Side-chain substitutions in a minibinder against an outer-membrane lipoprotein carrier protein

The target is the outer-membrane lipoprotein carrier protein from Xanthomonadales.

Target sequence: MRLSIGSSLVLVLGVLAGSAHAGPARDRLEQFAKGLVTVRATFQQDSLDPKGQLIDSSTGKLALHAPRQFRWEYEAPFSQLIVADGLNVWIYDPDLEQVTVRAQSLEEAQSPLTVLTDLAQLDRDFVVGESNADGVPTLVLKAKAKDPAFKEVQIRFGESSPSEMLMVDLLGTETVWRFDGWERNPKIADAEFAFTPEDGIEIVGEPLRAPSATPLAD

Starting minibinder: MSRSEYQKERKKRIKRRFSKLAEELAEEAIKSDDPDYFSAFEEEVLKVVKSPEEYFVFKQLWQFKLLKNGYDVFFFDPSNFPKIKRRKR

The predicted pose of the binder on its target:
């Protein structure tokens, strides 16, 4: 009777994991992404340390253009703009007069944001699970990358849209984005998903150029 | 002063208060080149940086210094100190 328990545990774990493709949270995400070209929302972002102390609090707005473009605009307490144009991710701080850029593909293995509009990224880059502990359909994502920047991401769903996203970092700090005011398929100018740094601004990183006939420099 | 100008001036004041500390701590992280360094580092920062507004500015200063010195930080990790990794060439 000593080794039969191990075999049963393997089967139980397989059954628990097998619900990931058919679960209610995945269904909510698929319905949200169906027919989606653009979307807007506002957000409140809070970070709590492992003891539950508030250490960061921001508000702003977001726009997504399926599958891989986004604009993430922090408005309070301070301004910061993050633009993913499909090739590069740009981070602009107007008050510090600084720009950071890196290839978007390097960020995507660590960033769950575009899974809302790019379901291929979801299965490509993440081990996908589900939770329903509070009766709220929830995706639980763990990066497949060998050296991830976070332990886990959760996306909680209301009836028609994501209500919250939670990220748990490697130190146990939790960041929650609470979304509101989702607007599906608004008209958004293409320029909203592009960033051109002004002359003379300090830039860190090397942007890719498209179409690239030149190899990317490090 | 407009709301935008007020926020900008507050951010600049915080930058003046913490810029040297952010640079010193970034230089310590660079010198250590230890992927696990940031856990002890965050605790030290939270002893001195007491408000979310101060922390927002401090984190940006620290991250920008690391990026300038060939390290990667994760842009959508709003946690305090993402894992640092020397950028490949």
């Amino acid at each position: 009777m000593r080794l039969s328990i191990g075999s049963s545990l393997v089967l139980v774990l397989g059954v628990l994991a097998g619900s990931a493709h058919a679960g209610p949270a995945r269904d909510r995400l698929e319905q949200f992404a169906k027919g989606l070209v653009t979307v807007r929302a506002t957000f409140q972002q809070d970070s709590l340390d492992p003891k539950g102390q508030l250490i960061d609090s921001s508000t702003g707005k977001l726009a997504l253009h399926a599958p891989r473009q986004f604009r993430w605009e922090y408005e309070a307490p301070f301004s910061q703009l993050i633009v993913a144009d499909g090739l590069n991710v740009w981070i602009y701080d107007p008050d510090l007069e600084q720009v950071t850029v890196r290839a978007q593909s390097l960020e995507e293995a660590q960033s769950p944001l575009t899974v809302l509009t790019d379901l291929a990224q979801l299965d490509r880059d993440f081990v996908v699970g589900e939770s329903n502990a509070d009766g709220v359909p929830t995706l639980v994502l763990k990066a497949k990358a060998k050296d991830p920047a976070f332990k886990e991401v959760q996306i909680r769903f209301g009836e028609s849209s994501p209500s919250e996203m939670l990220m748990v970092d490697l130190l146990g700090t939790e960041t929650v984005w609470r979304f509101d005011g989702w607007e599906r398929n608004p008209k958004i100018a293409d320029a909203e998903f592009a960033f051109t740094p002004e002359d003379g601004i300090e830039i860190v990183g090397e942007p890719l150029r498209a179409p690239s006939a030149t190899p990317l420099a490090d | 002063m407009s709301r935008s100008e007020y926020q900008k001036e507050r951010k600049k004041r915080i930058k003046r208060r913490f810029s040297k500390l952010a640079e010193e701590l970034a230089e310590e992280a660079i010198k250590s080149d230890d992927p696990d360094y940031f856990s002890a580092f965050e605790e030290e920062v939270l002893k001195v940086v007491k408000s979310p507004e101060e922390y927002f500015v401090f984190k940006q200063l620290w991250q920008f210094k690391l990026l300038k010195n060939g390290y990667d930080v994760f842009f959508f990790d709003p946690s305090n100190f993402p894992k640092i990794k020397r950028r490949k060439r």

All structures and binding effects described here are model predictions, and experiments might show otherwise.

1. E42I + S79Y leaves predicted binding about the same, so the starting design remains the incumbent, the best so far. Binder position 42, in the second helix, grazes target L171 with either side chain. In the binder's loop, tyrosine 79 trades serine's contact with target D169 for Q45, D56, S58 and Y74, but losses at binder S39 and F75 may offset this.

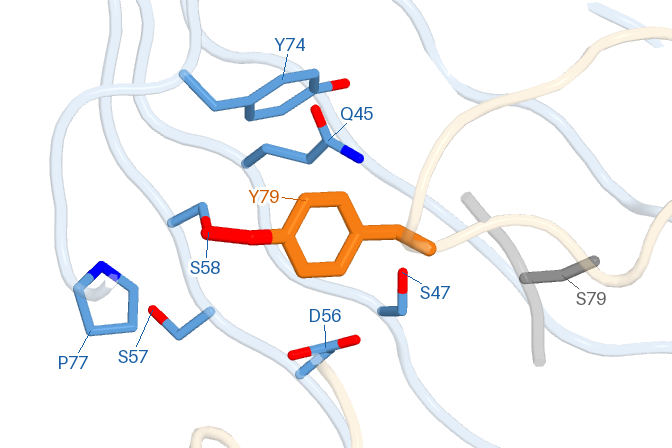
S79Y near target Q45, D56, S58 and Y74, with the old side chain gray, the new one orange and target residues blue. Throughout, dashed lines are the polar contacts of just the one model drawn; only those that persist from model to model count as bonds in the text.

2. F76W + K85R is predicted to be harmless and is not kept. The loop phenylalanine packs against target F70, W72, I82 and L113, whereas tryptophan lies against S111, L113 and M167, suggesting room for either aromatic ring. Binder position 85 has little contact before or after.

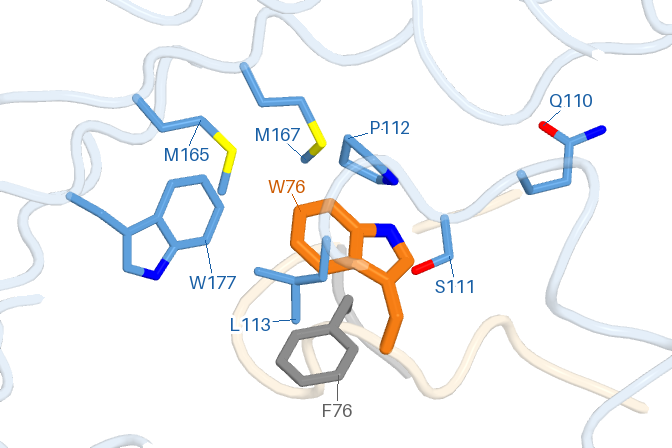
F76W among target S111, L113 and M167.

3. Q60L + K88R makes no appreciable difference to the modelled interaction, and the incumbent stands. Leucine in the binder's third helix cannot keep glutamine's hydrogen bond to target D93, so that bond seems dispensable. Neither side chain at binder position 88 holds a steady contact.

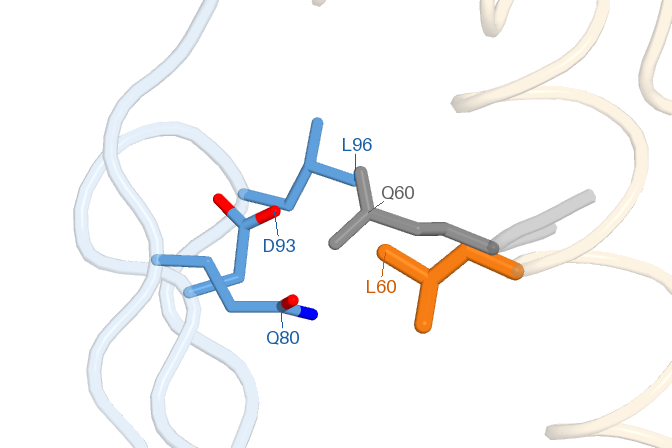
Q60L beside target Q80, D93 and L96.

4. D72Q + V73Y is predicted to be neutral and is set aside. Removing the charge from the binder's first strand costs a salt bridge to target R102, while binder Y73 gains a backbone hydrogen bond to that arginine. The effects may cancel.

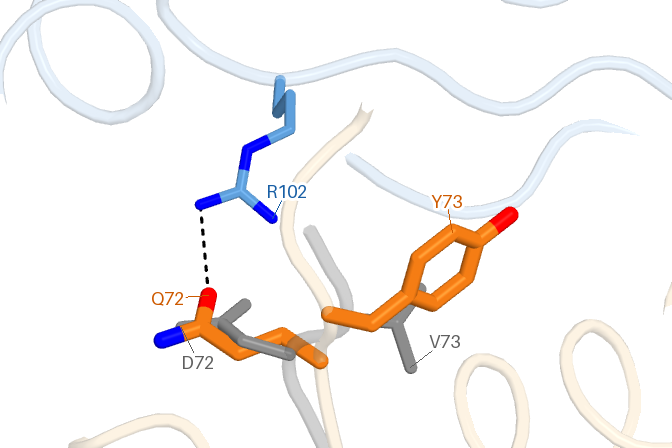
D72Q and V73Y next to target R102.

5. I14W + F76A gives a far poorer predicted binder, with no reliable pose. In the incumbent, I14 in the first helix rests on target F78, and binder F76 occupies the hydrophobic patch around target F70 and W72. Tryptophan could crowd the first site and alanine underfill the second, but their effects cannot be separated.

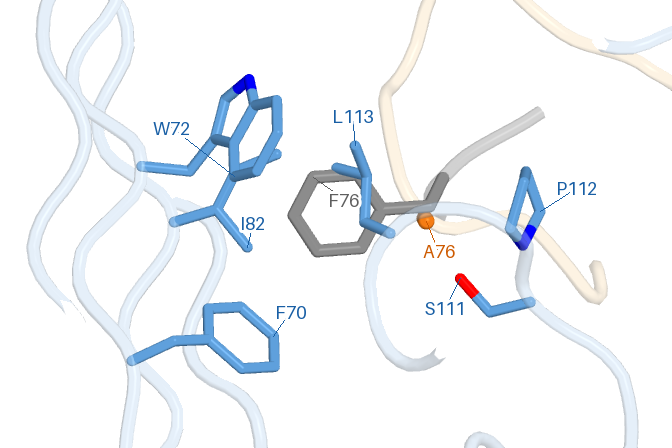
F76A with target F70, W72, I82 and L113.

6. With P52E + L61V + K88Y + R89N, the modelled interaction gets weaker and the binder's placement becomes uncertain. Of these binder residues, only P52, in the third helix, has substantial contacts, against target L54, I55 and D56. Glutamate there might be repelled by D56, although the other substitutions could contribute.

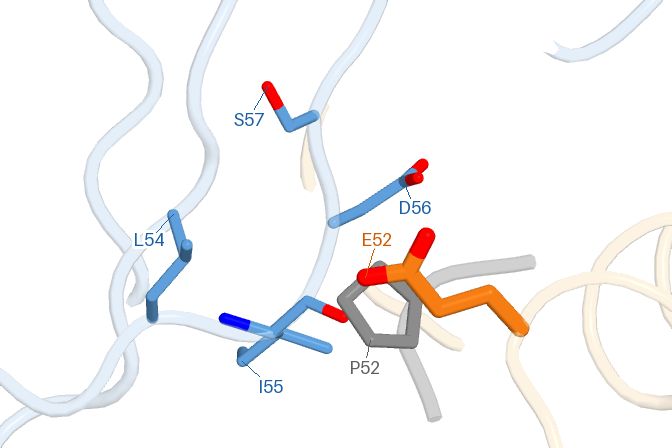
P52E near target L54, I55 and D56.

7. F74Q + F75Y + P78T + R89H is predicted to be harmful, and no dependable pose emerges. The incumbent's F74 lies against target E107, Q110 and A149, its F75 against a patch including V89 and I91, and its P78 against M167, T175 and W177. Making all these side chains more polar plausibly suits the largely greasy surface less well.

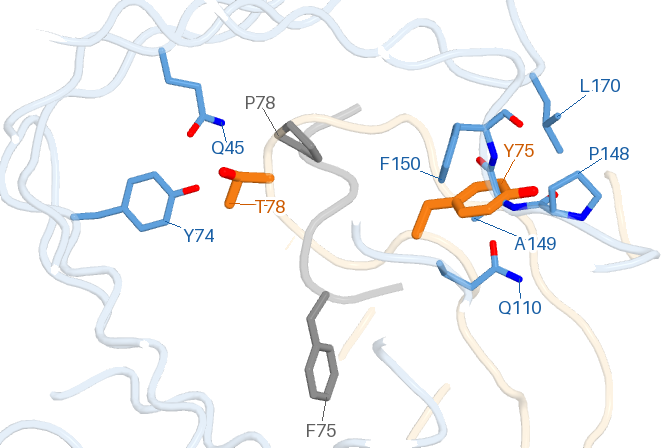
F75Y and P78T, laid onto the earlier pose, with target Y74, Q110, A149 and F150.

8. P52I + F76V + N80S + K88Y yields a poorer predicted binder that the model cannot place with confidence. Binder P52 and N80 both touch target I55 in the incumbent, so that contact may suffer. Valine at binder position 76, like alanine earlier, may also be too small for a site that accepts tryptophan.

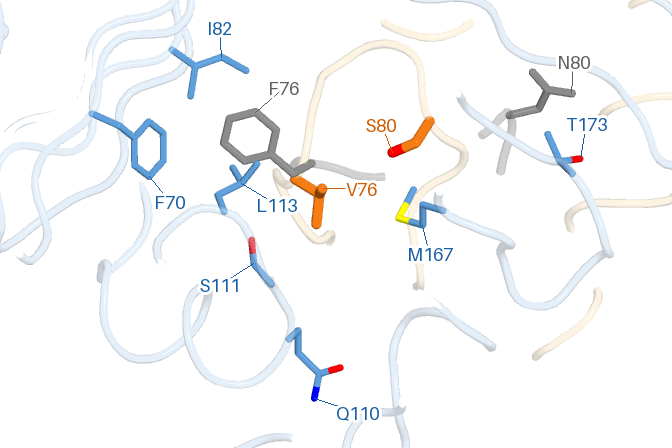
F76V and N80S with target F70, I82, L113 and T173.

9. L67V + P78G strengthens the modelled interaction and becomes the incumbent. Valine in the third helix keeps the contact with target T100 and adds V204. Glycine gives up proline's packing but forms a backbone hydrogen bond to target T175, perhaps because the loop can bend more freely. Either substitution could account for the gain.

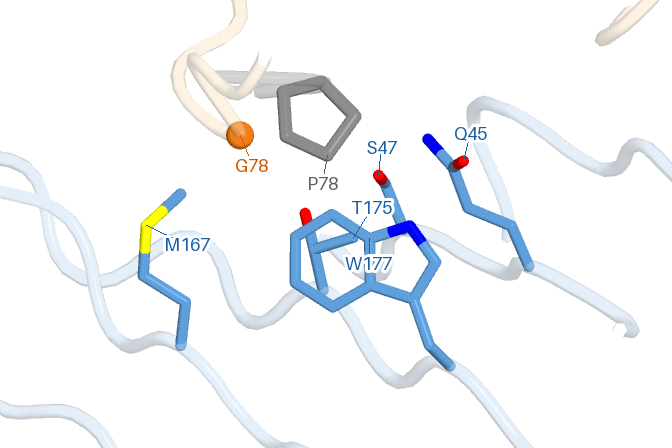
P78G beside target M167, T175 and W177.

10. K8Y + V57W is predicted to be harmful. Binder position 8 loses its contact with target D95, while tryptophan 57 spreads from target F78 onto D95 and L96. Binder K11 loses its packing on F78, its hydrogen bond to the target S79 backbone and its salt bridge to D93. The bulky ring may displace this lysine from a favorable polar site.

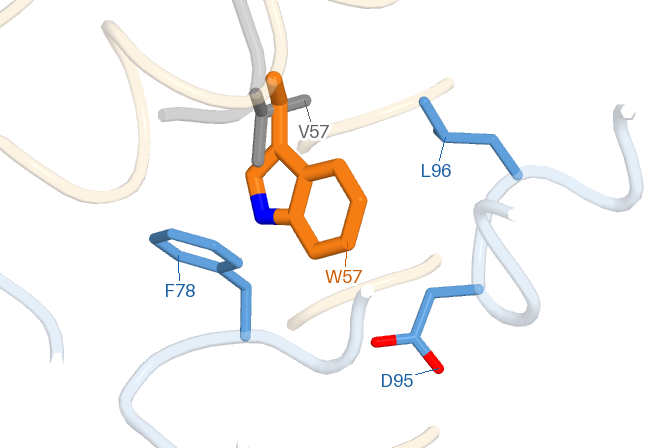
V57W with target F78, D95 and L96.

11. The modelled interaction gets much weaker with F74E + F75I, leaving no trustworthy pose. The incumbent's F74 packs against target R102 and Q110, and its F75 against I91 and E107. Glutamate may be unwelcome near acidic E107, and isoleucine may not replace the ring's reach.

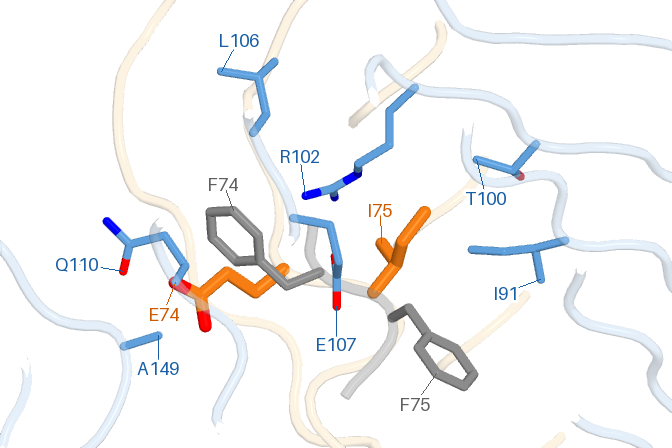
F74E and F75I, laid onto the earlier pose, with target I91, R102, E107 and Q110.

12. F64G + G78N is a much poorer predicted binder, and its position on the target is unresolved. Glycine removes the ring that covers target Q98, E202 and V204 and could loosen the third helix. Asparagine may also disfavor the loop shape that lets binder G78 bond to target T175.

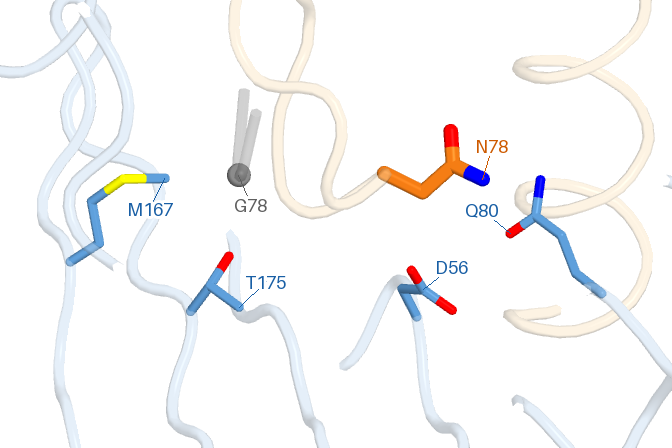
G78N, laid onto the earlier pose, near target M167 and T175.

13. K12L + N80I is predicted to be helpful, and both substitutions are carried forward. Leucine in the first helix only brushes target D95 and L96, and isoleucine in the loop loses asparagine's contact with target I55. Binder Y55 now reaches I55 and binder F74 reaches target A149, but the contacts do not clearly explain the gain.

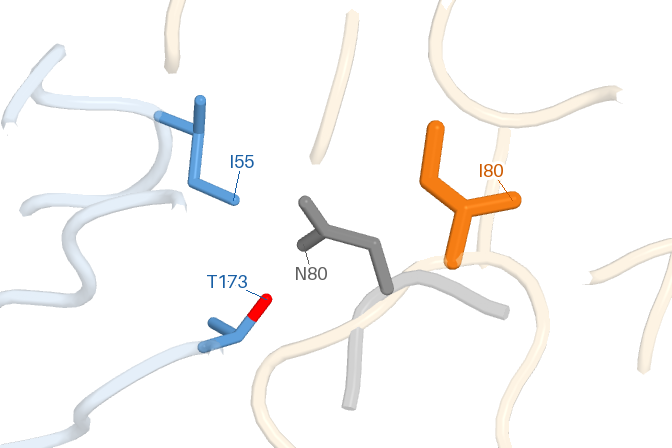
N80I near target I55 and T173.

14. L61I + D77E weakens the modelled interaction. Binder position 61 loses its faint contacts with target L96 and Q98. The loop aspartate sits near the like-charged target D169, while glutamate moves against P112, L113 and W177. Placing a charge among these nonpolar residues is probably costly.

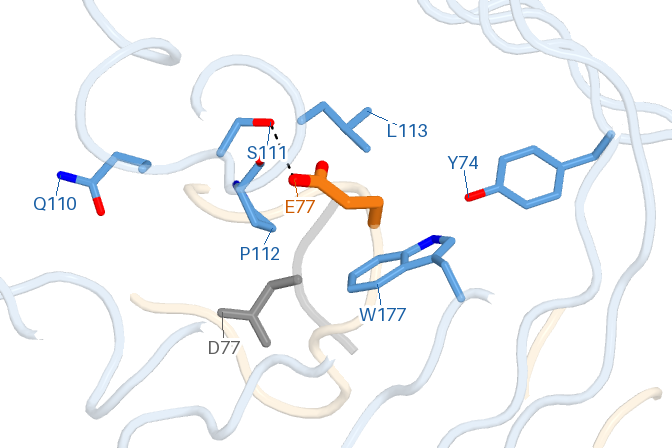
D77E among target P112, L113 and W177.

15. L61V + F64Q is predicted to be very harmful. Binder V61 makes no lasting contact, and glutamine 64 hydrogen-bonds to target Q98 and T100 but no longer packs on E202. Together with round 12, this suggests that polar bonds cannot replace the aromatic ring, though position 64 never changes alone.

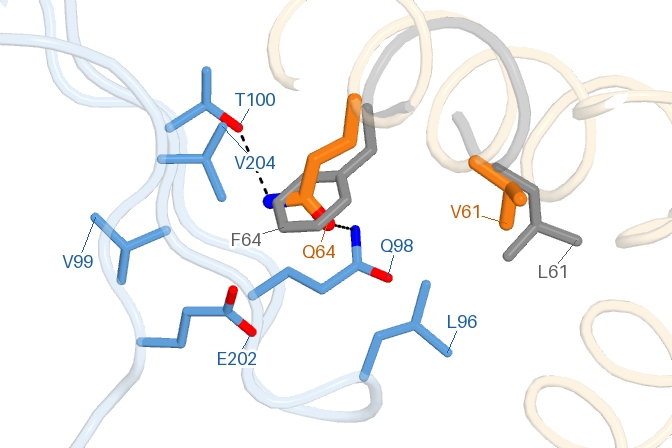
L61V and F64Q with target L96, Q98, T100 and V204.

16. Q7T + E42F + F74I + D77P is a better predicted binder and replaces the incumbent. Threonine 7 exchanges a hydrogen bond to the target P77 backbone for packing on F78. Phenylalanine 42 reaches target D49 and I55, and isoleucine 74 meets R102 and E108. The pose shifts, with proline 77 settling against target F70, W72 and I82 and binder F76 moving toward A149 and F150. Replacing an acid with a nonpolar ring plausibly suits this patch, but no substitution can be credited alone.

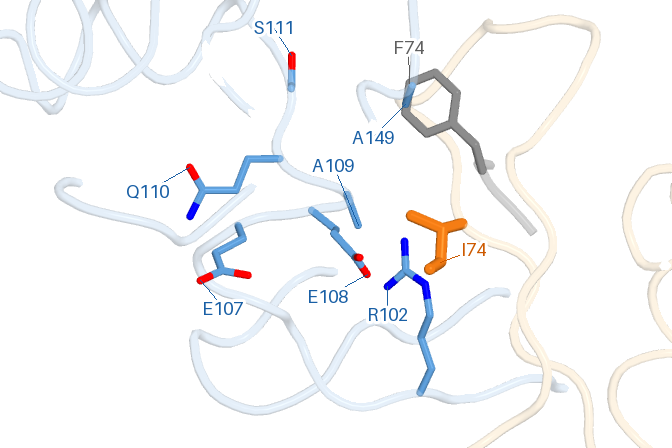
F74I near target R102, E107 and E108.

The best design overall carries Q7T + K12L + E42F + L67V + F74I + D77P + P78G + N80I. It is a far better predicted binder than the start, with a confidently modelled interface.

Final sequence: MSRSEYTKERKLRIKRRFSKLAEELAEEAIKSDDPDYFSAFFEEVLKVVKSPEEYFVFKQLWQFKLVKNGYDVIFFPGSIFPKIKRRKR

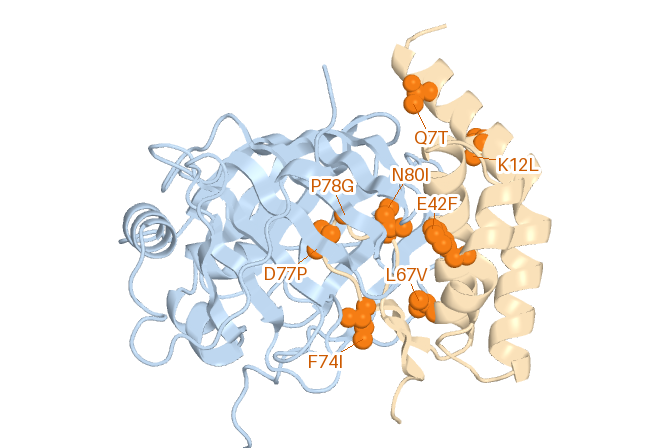
The final complex, with the target pale blue, the binder pale orange and side chains that differ from the start as orange spheres.

The predictions favor a nonpolar binder loop against the target's hydrophobic surface, with the caveat that substitutions are always assessed in combination. Binder position 74 suits isoleucine or phenylalanine, F75 covers target I82 and I91, and position 76 suits a large aromatic residue. Proline at 77 meets target F70 and W72, and glycine at 78 appears to free the backbone for hydrogen bonding.

In the helices, the predictions favor keeping F64 over target Q98, E202 and V204, compact nonpolar I14 and V57 against target F78, P52 against target I55, and K11 paired with target D93 and D95. They argue against shrinking binder positions 64 or 76, placing glutamate at 52, 74 or 77, and adding bulk that crowds K11.